User: The target is bacterial single-stranded DNA-binding protein.

Target sequence: MASINKVILIGNLGRDPETRYTADGSTAICNILMATSRRYKDSQGQVQEETEWHRVVFFGRQAEVAQTYLRKGNPVYIEGRLRTRRYTDKEGVERYYTEIICETMQLLGSRNSSSAPVHQSDEAFESPRRAAPAARPASQPAQPAQPAVAADSFSDDDIPF

Starting binder: SHSEAEFEAMADLFEKMMKLVEKRMEGMSDREFRREMLRALREFYRRAGASRRNLREMYRMLRQLMGEEEAREIMREFMRWLRRQ

In silico complex, binder last:
């Protein structure tokens, strides 16, 4: 049986990453908070902005890369999967929350990636592979927000109180 | 669009909410969790105000981190406090 659990995000960090290690010290775990936004027109024709916040978790090598290269405000591309954690609190009530487990990350730009001089390009003997600390924007991300189809099926758009 | 100050207040709020969820996972009581969550919402209000957009985004954060039933309970209590201001 085929199934898909995929989340794709482009957005900006709201805080510097926070990294910890498993109890035995062997595996890095990094958390980021990132924001995504979309603009749409409401039923009165006014432009509204919807911002959504996400907790994204990185493990191992990716955690180390995120800790090293991402800072508050930086853009990032994330592919991941949803994971819902369920736990029983001290009063015996079952609680849950959902997080995103990163599977693929692309660094989309950095104020640190700047001044590598490109004095020459010699393909014959050059390995252009550079593990530069700065991410390369893979491709332009700033697609102008197309007028989002007003997905007016959002049933909980207003505050119920 | 958000001002930079509103964006910062929202990031702070989400971070505080996440850490409170973690503390409840680690043993914080529901009574203390609710008290601290409401304190975080009131602090956000003092920094960024209670525009319709801000209230909607606050509610979405709560739903994401604890689900709709609990989010509605907390939001309802916050709105009662807000109306007395």
């Amino acid at each position: 049986m085929a199934s898909i659990n995929k989340v794709i995000l482009i957005g900006n960090l709201g805080r510097d990453p926070e990294t910890r290690y498993t109890a035995d010290g062997s595996t890095a775990i990094c958390n980021i908070l990132m924001a995504t936004s979309r603009r749409y027109k409401d039923s009165q024709g006014q432009v509204q902005e919807e911002t959504e916040w996400h907790r994204v978790v990185f493990f191992g090598r990716q955690a180390e890369v995120a800790q090293t290269y991402l800072r508050k405000g930086n853009p990032v591309y994330i592919e991941g999967r949803l994971r819902t954690r369920r736990y029983t609190d001290k009063e015996g009530v079952e609680r849950y929350y959902t997080e995103i487990i990163c599977e693929t990350m692309q660094l989309l730009g950095s104020r640190n990636s700047s001044s590598a001089p490109v004095h020459q390009s010699d393909e014959a003997f050059e390995s252009p592979r550079r593990a530069a600390p700065a991410a390369r924007p893979a491709s332009q991300p700033a697609q102008p927000a197309q007028p989002a189809v007003a997905a007016d099926s959002f049933s909980d758009d207003d505050i119920p109180f | 669009s958000h001002s930079e100050a509103e964006f910062e207040a929202m990031a702070d709020l989400f971070e505080k909410m996440m850490k409170l969820v973690e503390k409840r996972m680690e043993g914080m009581s529901d009574r203390e969790f609710r008290r601290e969550m409401l304190r975080a919402l009131r602090e956000f209000y003092r920094r960024a105000g209670a525009s319709r957009r801000n209230l909607r985004e606050m509610y979405r954060m709560l739903r994401q981190l604890m689900g709709e039933e609990e989010a509605r309970e907390i939001m309802r209590e916050f709105m009662r406090w807000l109306r007395r201001q």

Model: All structures and binding effects discussed here are computed predictions, not measurements.

User: The first variant changes binder phenylalanine 7 to methionine and glutamate 57 to tyrosine. Phe7 rests on target Ala35 and Trp53, and Glu57 hydrogen-bonds to target Thr51's backbone. Is this a gain or a loss?

Model: A predicted loss. The binder shifts, Met7 lies against target Thr51, and Tyr57 bonds to target Trp53. Losing the phenyl ring's packing or the backbone bond could be responsible.

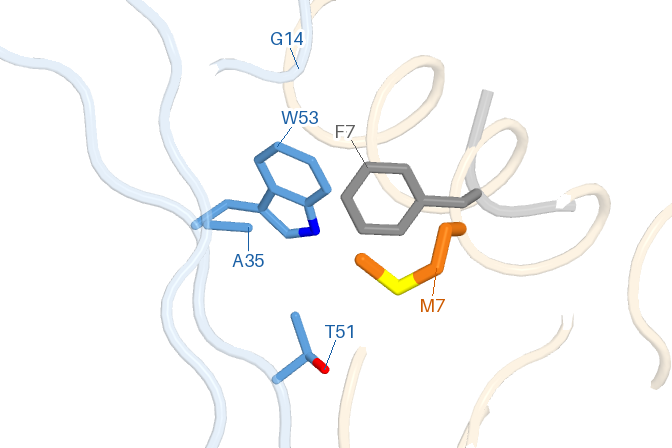
Phenylalanine 7 to methionine, with the old side chain gray, the new one orange, and target residues including Thr51 and Trp53 blue. Only one of the repeated predictions is pictured each time, with dashes for its possible hydrogen bonds; only those that persist from model to model count as bonds in the text.

User: Does binding improve with arginine 60 to valine and arginine 76 to valine? Arg60 forms a salt bridge with target Glu50, while Arg76 grazes target Phe161.

Model: No, predicted binding is on a par with the parent sequence. Neither valine makes much contact, but binder Arg56 takes over the Glu50 bridge, which may compensate.

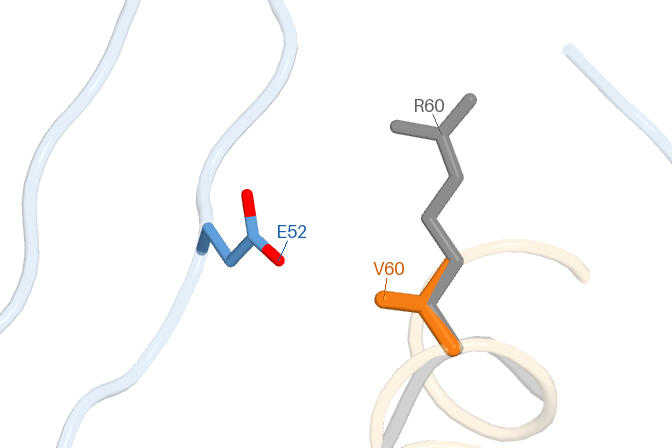
Arginine 60 to valine near target Glu52, with the old binder overlaid on the new pose.

User: Is binding tighter or looser with arginine 56 to threonine and arginine 63 to valine? Arg56 touches target Ile159, and Arg63 has no regular partner.

Model: Neither; it is modelled to bind about as well. Neither new residue holds onto the target, suggesting the Ile159 contact is dispensable.

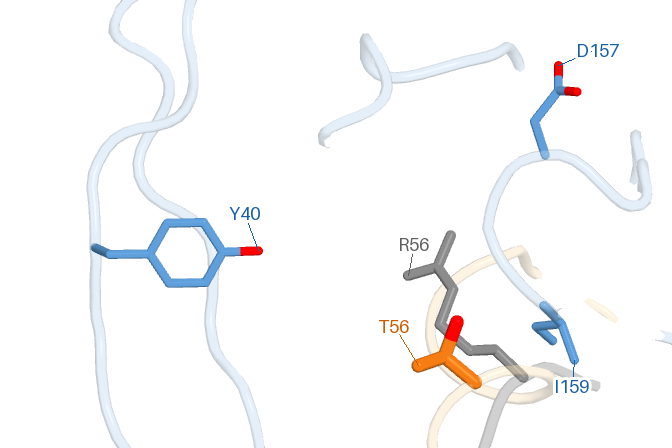
Arginine 56 to threonine, with target Tyr40, Asp157 and Ile159.

User: Is arginine 24 to histidine with methionine 25 to alanine beneficial? Arg24 hydrogen-bonds to target Tyr87 and touches Asp89 and Arg95; Met25 lies against target Tyr87 and Tyr97.

Model: No, it is predicted to be strongly detrimental. His24 keeps the arginine's partners, but Ala25 reaches only Tyr87. Lost hydrophobic packing against Tyr97 is a plausible cause, though this pair alone cannot establish it.

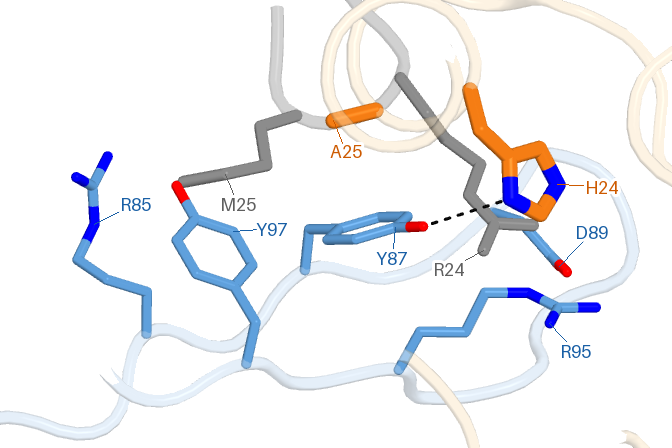
Arginine 24 to histidine and methionine 25 to alanine, with target Tyr87, Asp89, Arg95 and Tyr97.

User: How would binding shift with aspartate 30 to threonine? In the second helix, Asp30 pairs with target Arg95 and makes a backbone hydrogen bond to Glu91, but its charge sits near both Asp89 and Glu91.

Model: It is predicted to strengthen, and this becomes the parent sequence. Thr30 keeps the backbone bond and adds hydrogen bonds to target Asp89 and Glu91. Replacing a repelled negative charge with a neutral hydroxyl probably outweighs the lost salt bridge.

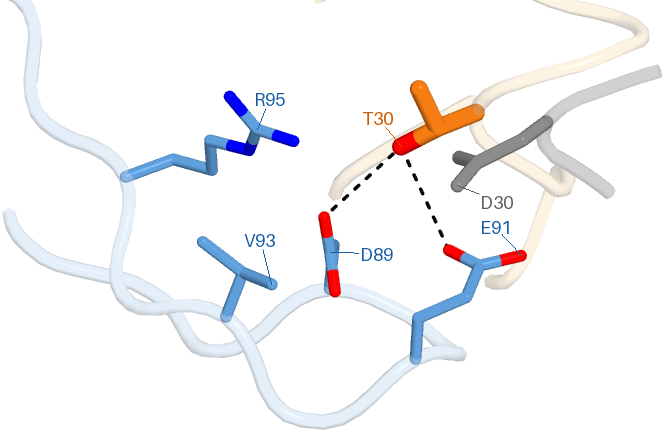
Aspartate 30 to threonine, with target Asp89, Glu91 and Arg95.

User: If the parent sequence acquires lysine 19 to histidine and glutamate 22 to alanine, which way does binding move? Lys19 forms a salt bridge with target Glu18, and Glu22 with target Arg55.

Model: Sharply downward, in the prediction. Neither replacement keeps a stable contact. At least one of these charge pairs along the first helix therefore seems important, though their contributions cannot be separated.

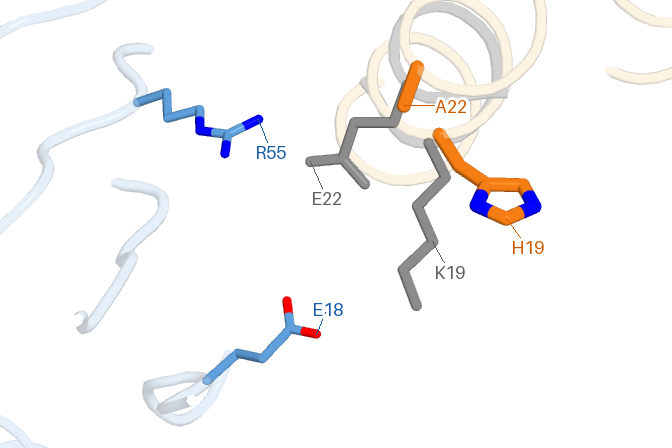
Lysine 19 to histidine and glutamate 22 to alanine, with target Glu18 and Arg55.

User: Is methionine 10 to glutamine with glutamine 64 to serine a gain or a loss? Met10 leans on target Trp53, and Gln64 bonds to that residue's backbone.

Model: A computed gain, so both mutations carry forward. Gln10 touches Trp53 and hydrogen-bonds to it, while Ser64 lets go. As the pose shifts, some contacts disappear, but binder Phe7 reaches target Gly14 and binder Arg60 bonds to target Thr51's backbone. An amide may suit tryptophan's partly polar ring, although either mutation could drive the gain.

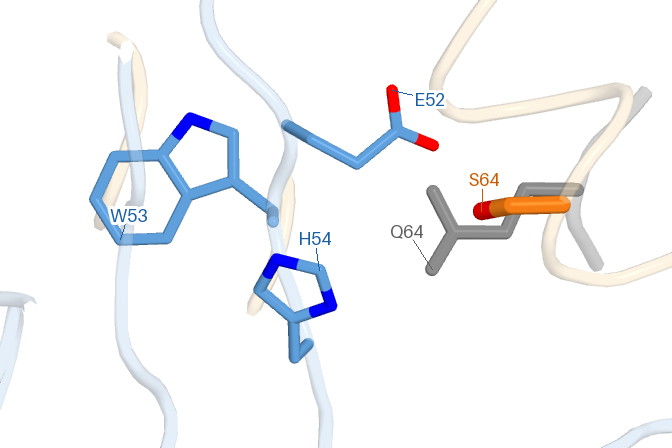
Glutamine 64 to serine, with target Glu52, Trp53 and His54.

User: Arg52 only brushes target Phe154. Does arginine 52 to leucine improve binding?

Model: No, predicted binding stays level. Leu52 settles against Phe154, but that residue lies in the target's probably flexible tail, where extra packing may be worth little.

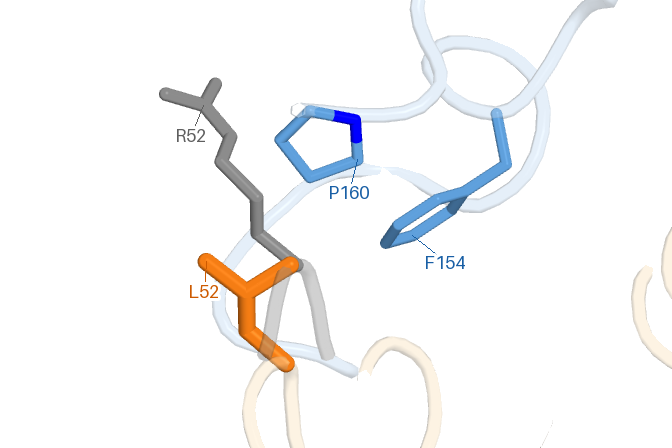
Arginine 52 to leucine, with target Phe154 and Pro160.

User: Arg83 bonds to target Phe154's backbone and pairs with Asp156. Does arginine 83 to glutamine make binding tighter or looser?

Model: Neither, by prediction. Gln83 loses both interactions, while other binder residues find new contacts with target Pro160 and Phe161. The tail seems to trade one arrangement for another.

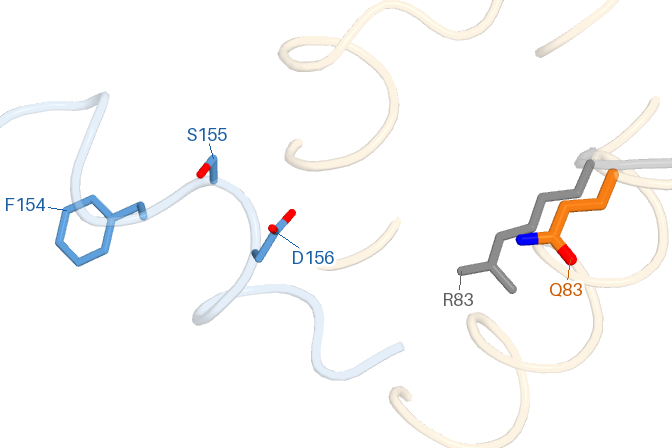
Arginine 83 to glutamine, with target Phe154, Ser155 and Asp156.

User: Can histidine 2 to threonine with valine 21 to isoleucine be considered beneficial? His2 touches target Glu49, and Val21 meets target Tyr87 and Tyr97.

Model: No, it is modelled as inconsequential. Thr2 gains hydrogen bonds to Glu49, while Ile21 keeps only Tyr97. The effects may cancel, or both may be small.

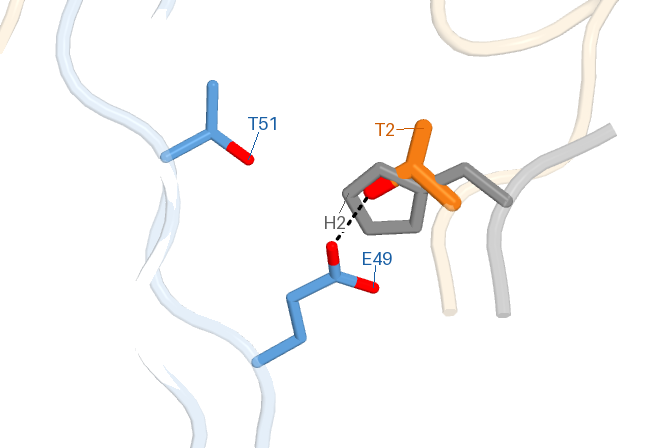
Histidine 2 to threonine, with target Glu49 and Thr51.

User: How would binding respond to phenylalanine 14 to lysine and glutamate 15 to leucine? Phe14 sits against target Leu33, Trp53 and His54. Glu15 pairs with target Arg15 and touches Leu33, close to Glu18.

Model: It is expected to weaken greatly. Lys14 still reaches Leu33 and Trp53, even bonding to the latter's backbone, but loses His54. Leu15 makes only glancing contact. Putting a charge on a hydrophobic patch and removing a salt bridge could both be costly.

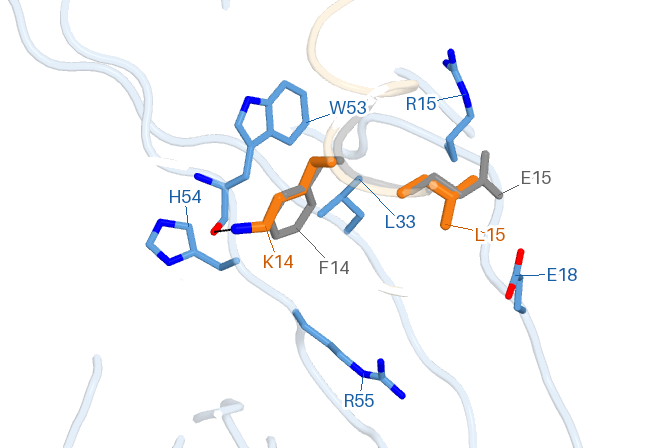
Phenylalanine 14 to lysine and glutamate 15 to leucine, with target Arg15, Leu33, Trp53 and His54.

User: Suppose the parent sequence takes methionine 18 to threonine and glutamate 57 to glutamine. Met18 contacts target Leu33 and Arg55, while Glu57 now hardly reaches target Thr51. Which direction does binding move?

Model: Upward, the prediction says, and both mutations are kept. Gln57 bonds to Thr51's backbone, Thr18 makes little contact, and binder Leu65 meets target Tyr97 in a shifted pose. Removing a negative charge near the target's acidic Glu49, Glu50 and Glu52 may help, but neither mutation is tested alone.

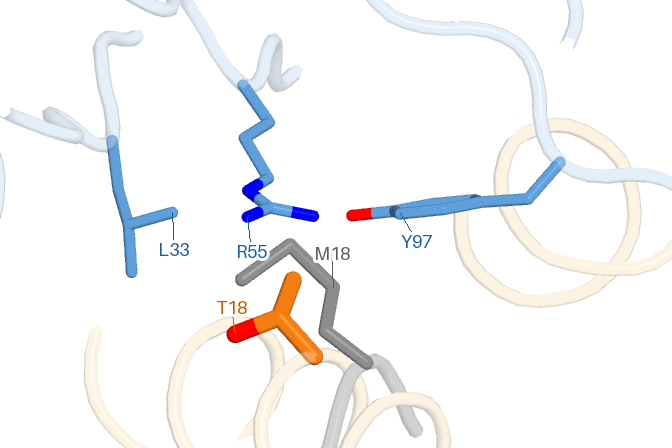
Methionine 18 to threonine, with target Leu33, Arg55 and Tyr97.

User: Tyr59 rests against target Ile159 and Phe161. Is tyrosine 59 to phenylalanine a gain or a loss?

Model: A wash, as modelled. Phe59 retains the Phe161 contact, so the hydroxyl appears unnecessary.

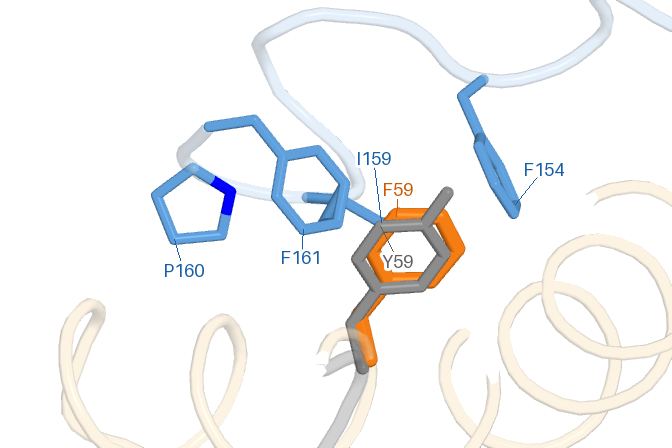
Tyrosine 59 to phenylalanine, with target Ile159, Pro160 and Phe161.

User: Do arginine 60 to methionine and arginine 83 to alanine improve on the parent sequence? Arg60 pairs with target Glu50, and Arg83 touches target Phe154.

Model: No, computed binding is comparable. Met60 still lies against Glu50, while Ala83 only skims target Ala151. Binder Arg56 again picks up the salt bridge, possibly cushioning the change.

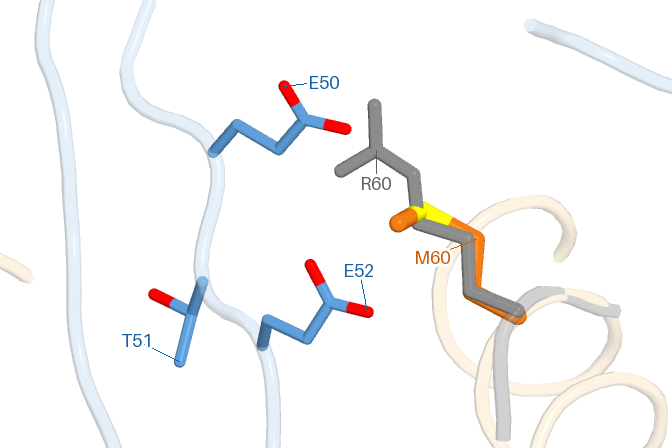
Arginine 60 to methionine, with target Glu50, Thr51 and Glu52.

User: Does the variant combining phenylalanine 7 to methionine and methionine 61 to isoleucine bind more tightly or more loosely? Both old residues touch target Trp53, and Phe7 also covers target Gly14 and Ala35.

Model: Neither; its predicted affinity is similar. Both replacements stay on Trp53, which apparently accepts different hydrophobic partners. This casts suspicion on Tyr57 in the first variant, although the surrounding sequence differs.

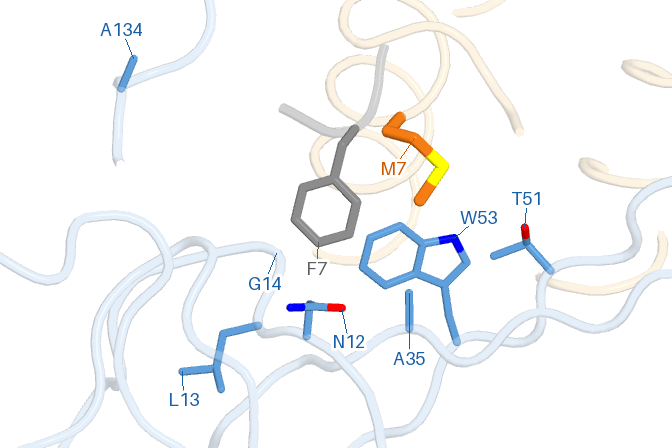
Phenylalanine 7 to methionine, with target Gly14, Ala35 and Trp53.

User: Is threonine 18 to valine with arginine 24 to histidine beneficial? Thr18 grazes target Leu33 and Tyr97; Arg24 still meets target Tyr87, Asp89 and Arg95.

Model: No, the predicted effect is negligible. Val18 remains marginal, and His24 preserves the arginine's partners and its Tyr87 hydrogen bond. Since histidine is tolerated here, methionine 25 to alanine is the likelier cause of the large loss when those two are combined.

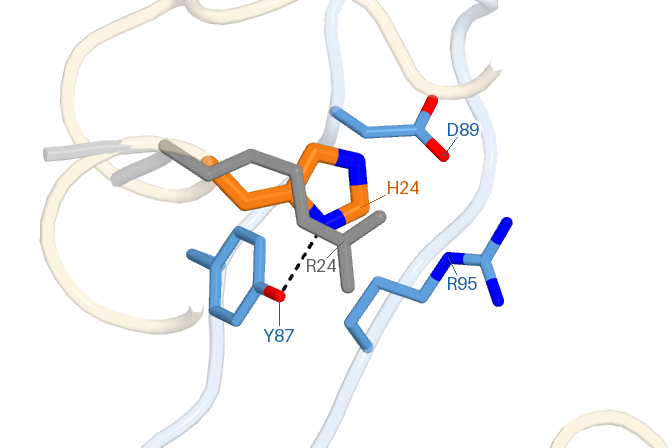
Arginine 24 to histidine, with target Tyr87, Asp89 and Arg95.

User: How would binding shift with phenylalanine 7 to tyrosine and arginine 56 to lysine? Phe7 contacts target Gly14, Ala35 and Trp53, and Arg56 touches target Pro160.

Model: It is expected to hold steady. Tyr7 keeps Ala35 and Trp53, probably the packing that matters, while Lys56 only brushes the target's tail.

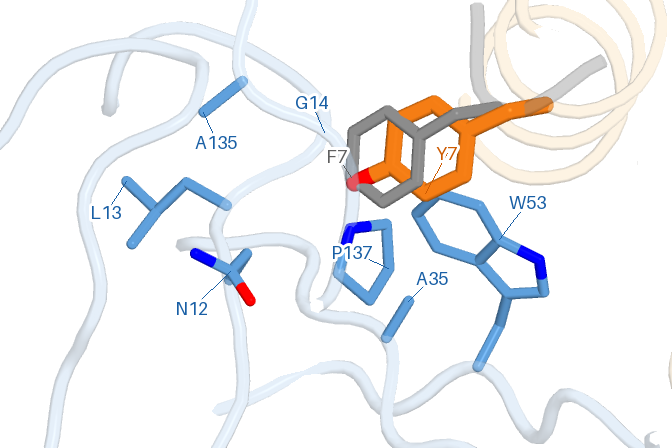
Phenylalanine 7 to tyrosine, with target Gly14, Ala35 and Trp53.

User: If the parent sequence acquires histidine 2 to methionine and glutamate 22 to aspartate, where does binding go? His2 now lacks a lasting partner, and Glu22 pairs with target Arg55.

Model: Upward, as computed, and both mutations are retained. The pose shifts, with Met2 lying against target Thr51 and making a backbone hydrogen bond to Glu49. Asp22 preserves the salt bridge, and binder Arg60 regains its bond to Thr51's backbone. A better anchored binder N-terminus may explain the gain, though the shorter acid could contribute.

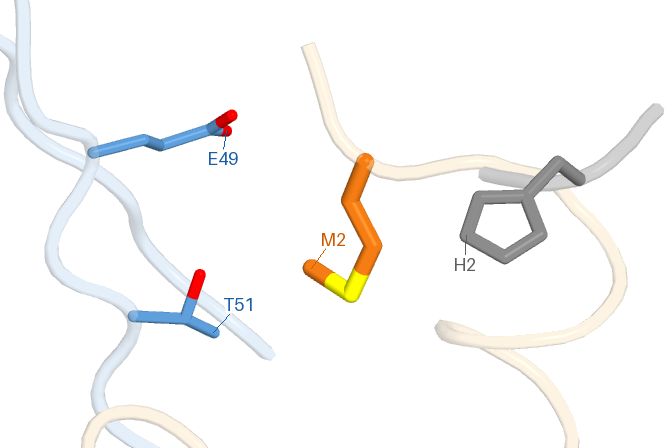
Histidine 2 to methionine near target Glu49 and Thr51, with the old binder overlaid on the new pose.

User: Which design is best overall?

Model: That last variant, which is predicted to bind far better than the starting binder, with a confidently modelled interface. It carries Met2, Gln10, Thr18, Asp22, Thr30, Gln57 and Ser64.

Final sequence: SMSEAEFEAQADLFEKMTKLVDKRMEGMSTREFRREMLRALREFYRRAGASRRNLRQMYRMLRSLMGEEEAREIMREFMRWLRRQ

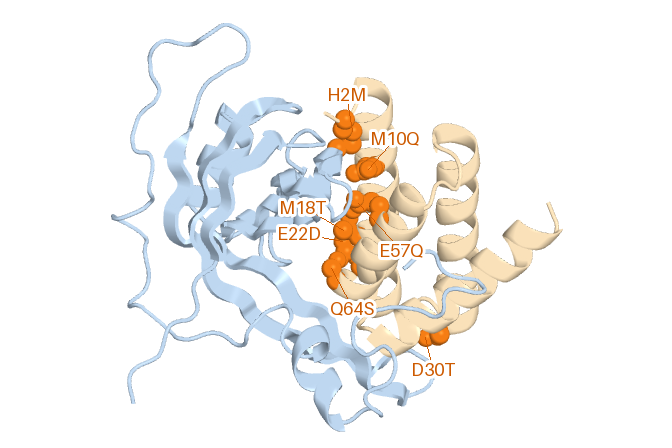
The final complex, with the target pale blue, the binder pale orange, and side chains that differ from the start as orange spheres.

User: What does this target want from a binder?

Model: The predictions favor hydrophobic cover over two patches on the target's strands. Around target Trp53 and Leu33, binder Phe14 appears central, while positions 7 and 61 tolerate similar hydrophobic side chains. At target Tyr87 and Tyr97, they favor a long nonpolar residue at binder position 25, supported by Val21 and by arginine or histidine at 24.

Alongside these patches, they favor complementary charges: acids at binder positions 15 and 22 facing target Arg15 and Arg55, and lysine at 19 facing target Glu18. Neutral hydrogen-bonding residues suit binder positions 10, 30 and 57, and methionine suits position 2, though only Thr30's benefit is isolated.

The predictions argue against an acid beside target Asp89 and Glu91. On the evidence of paired mutations, they also disfavor shrinking binder Met25, charging position 14, placing tyrosine at 57, or stripping the first helix of its salt bridges. Adjusting contacts with the target's tail makes little predicted difference.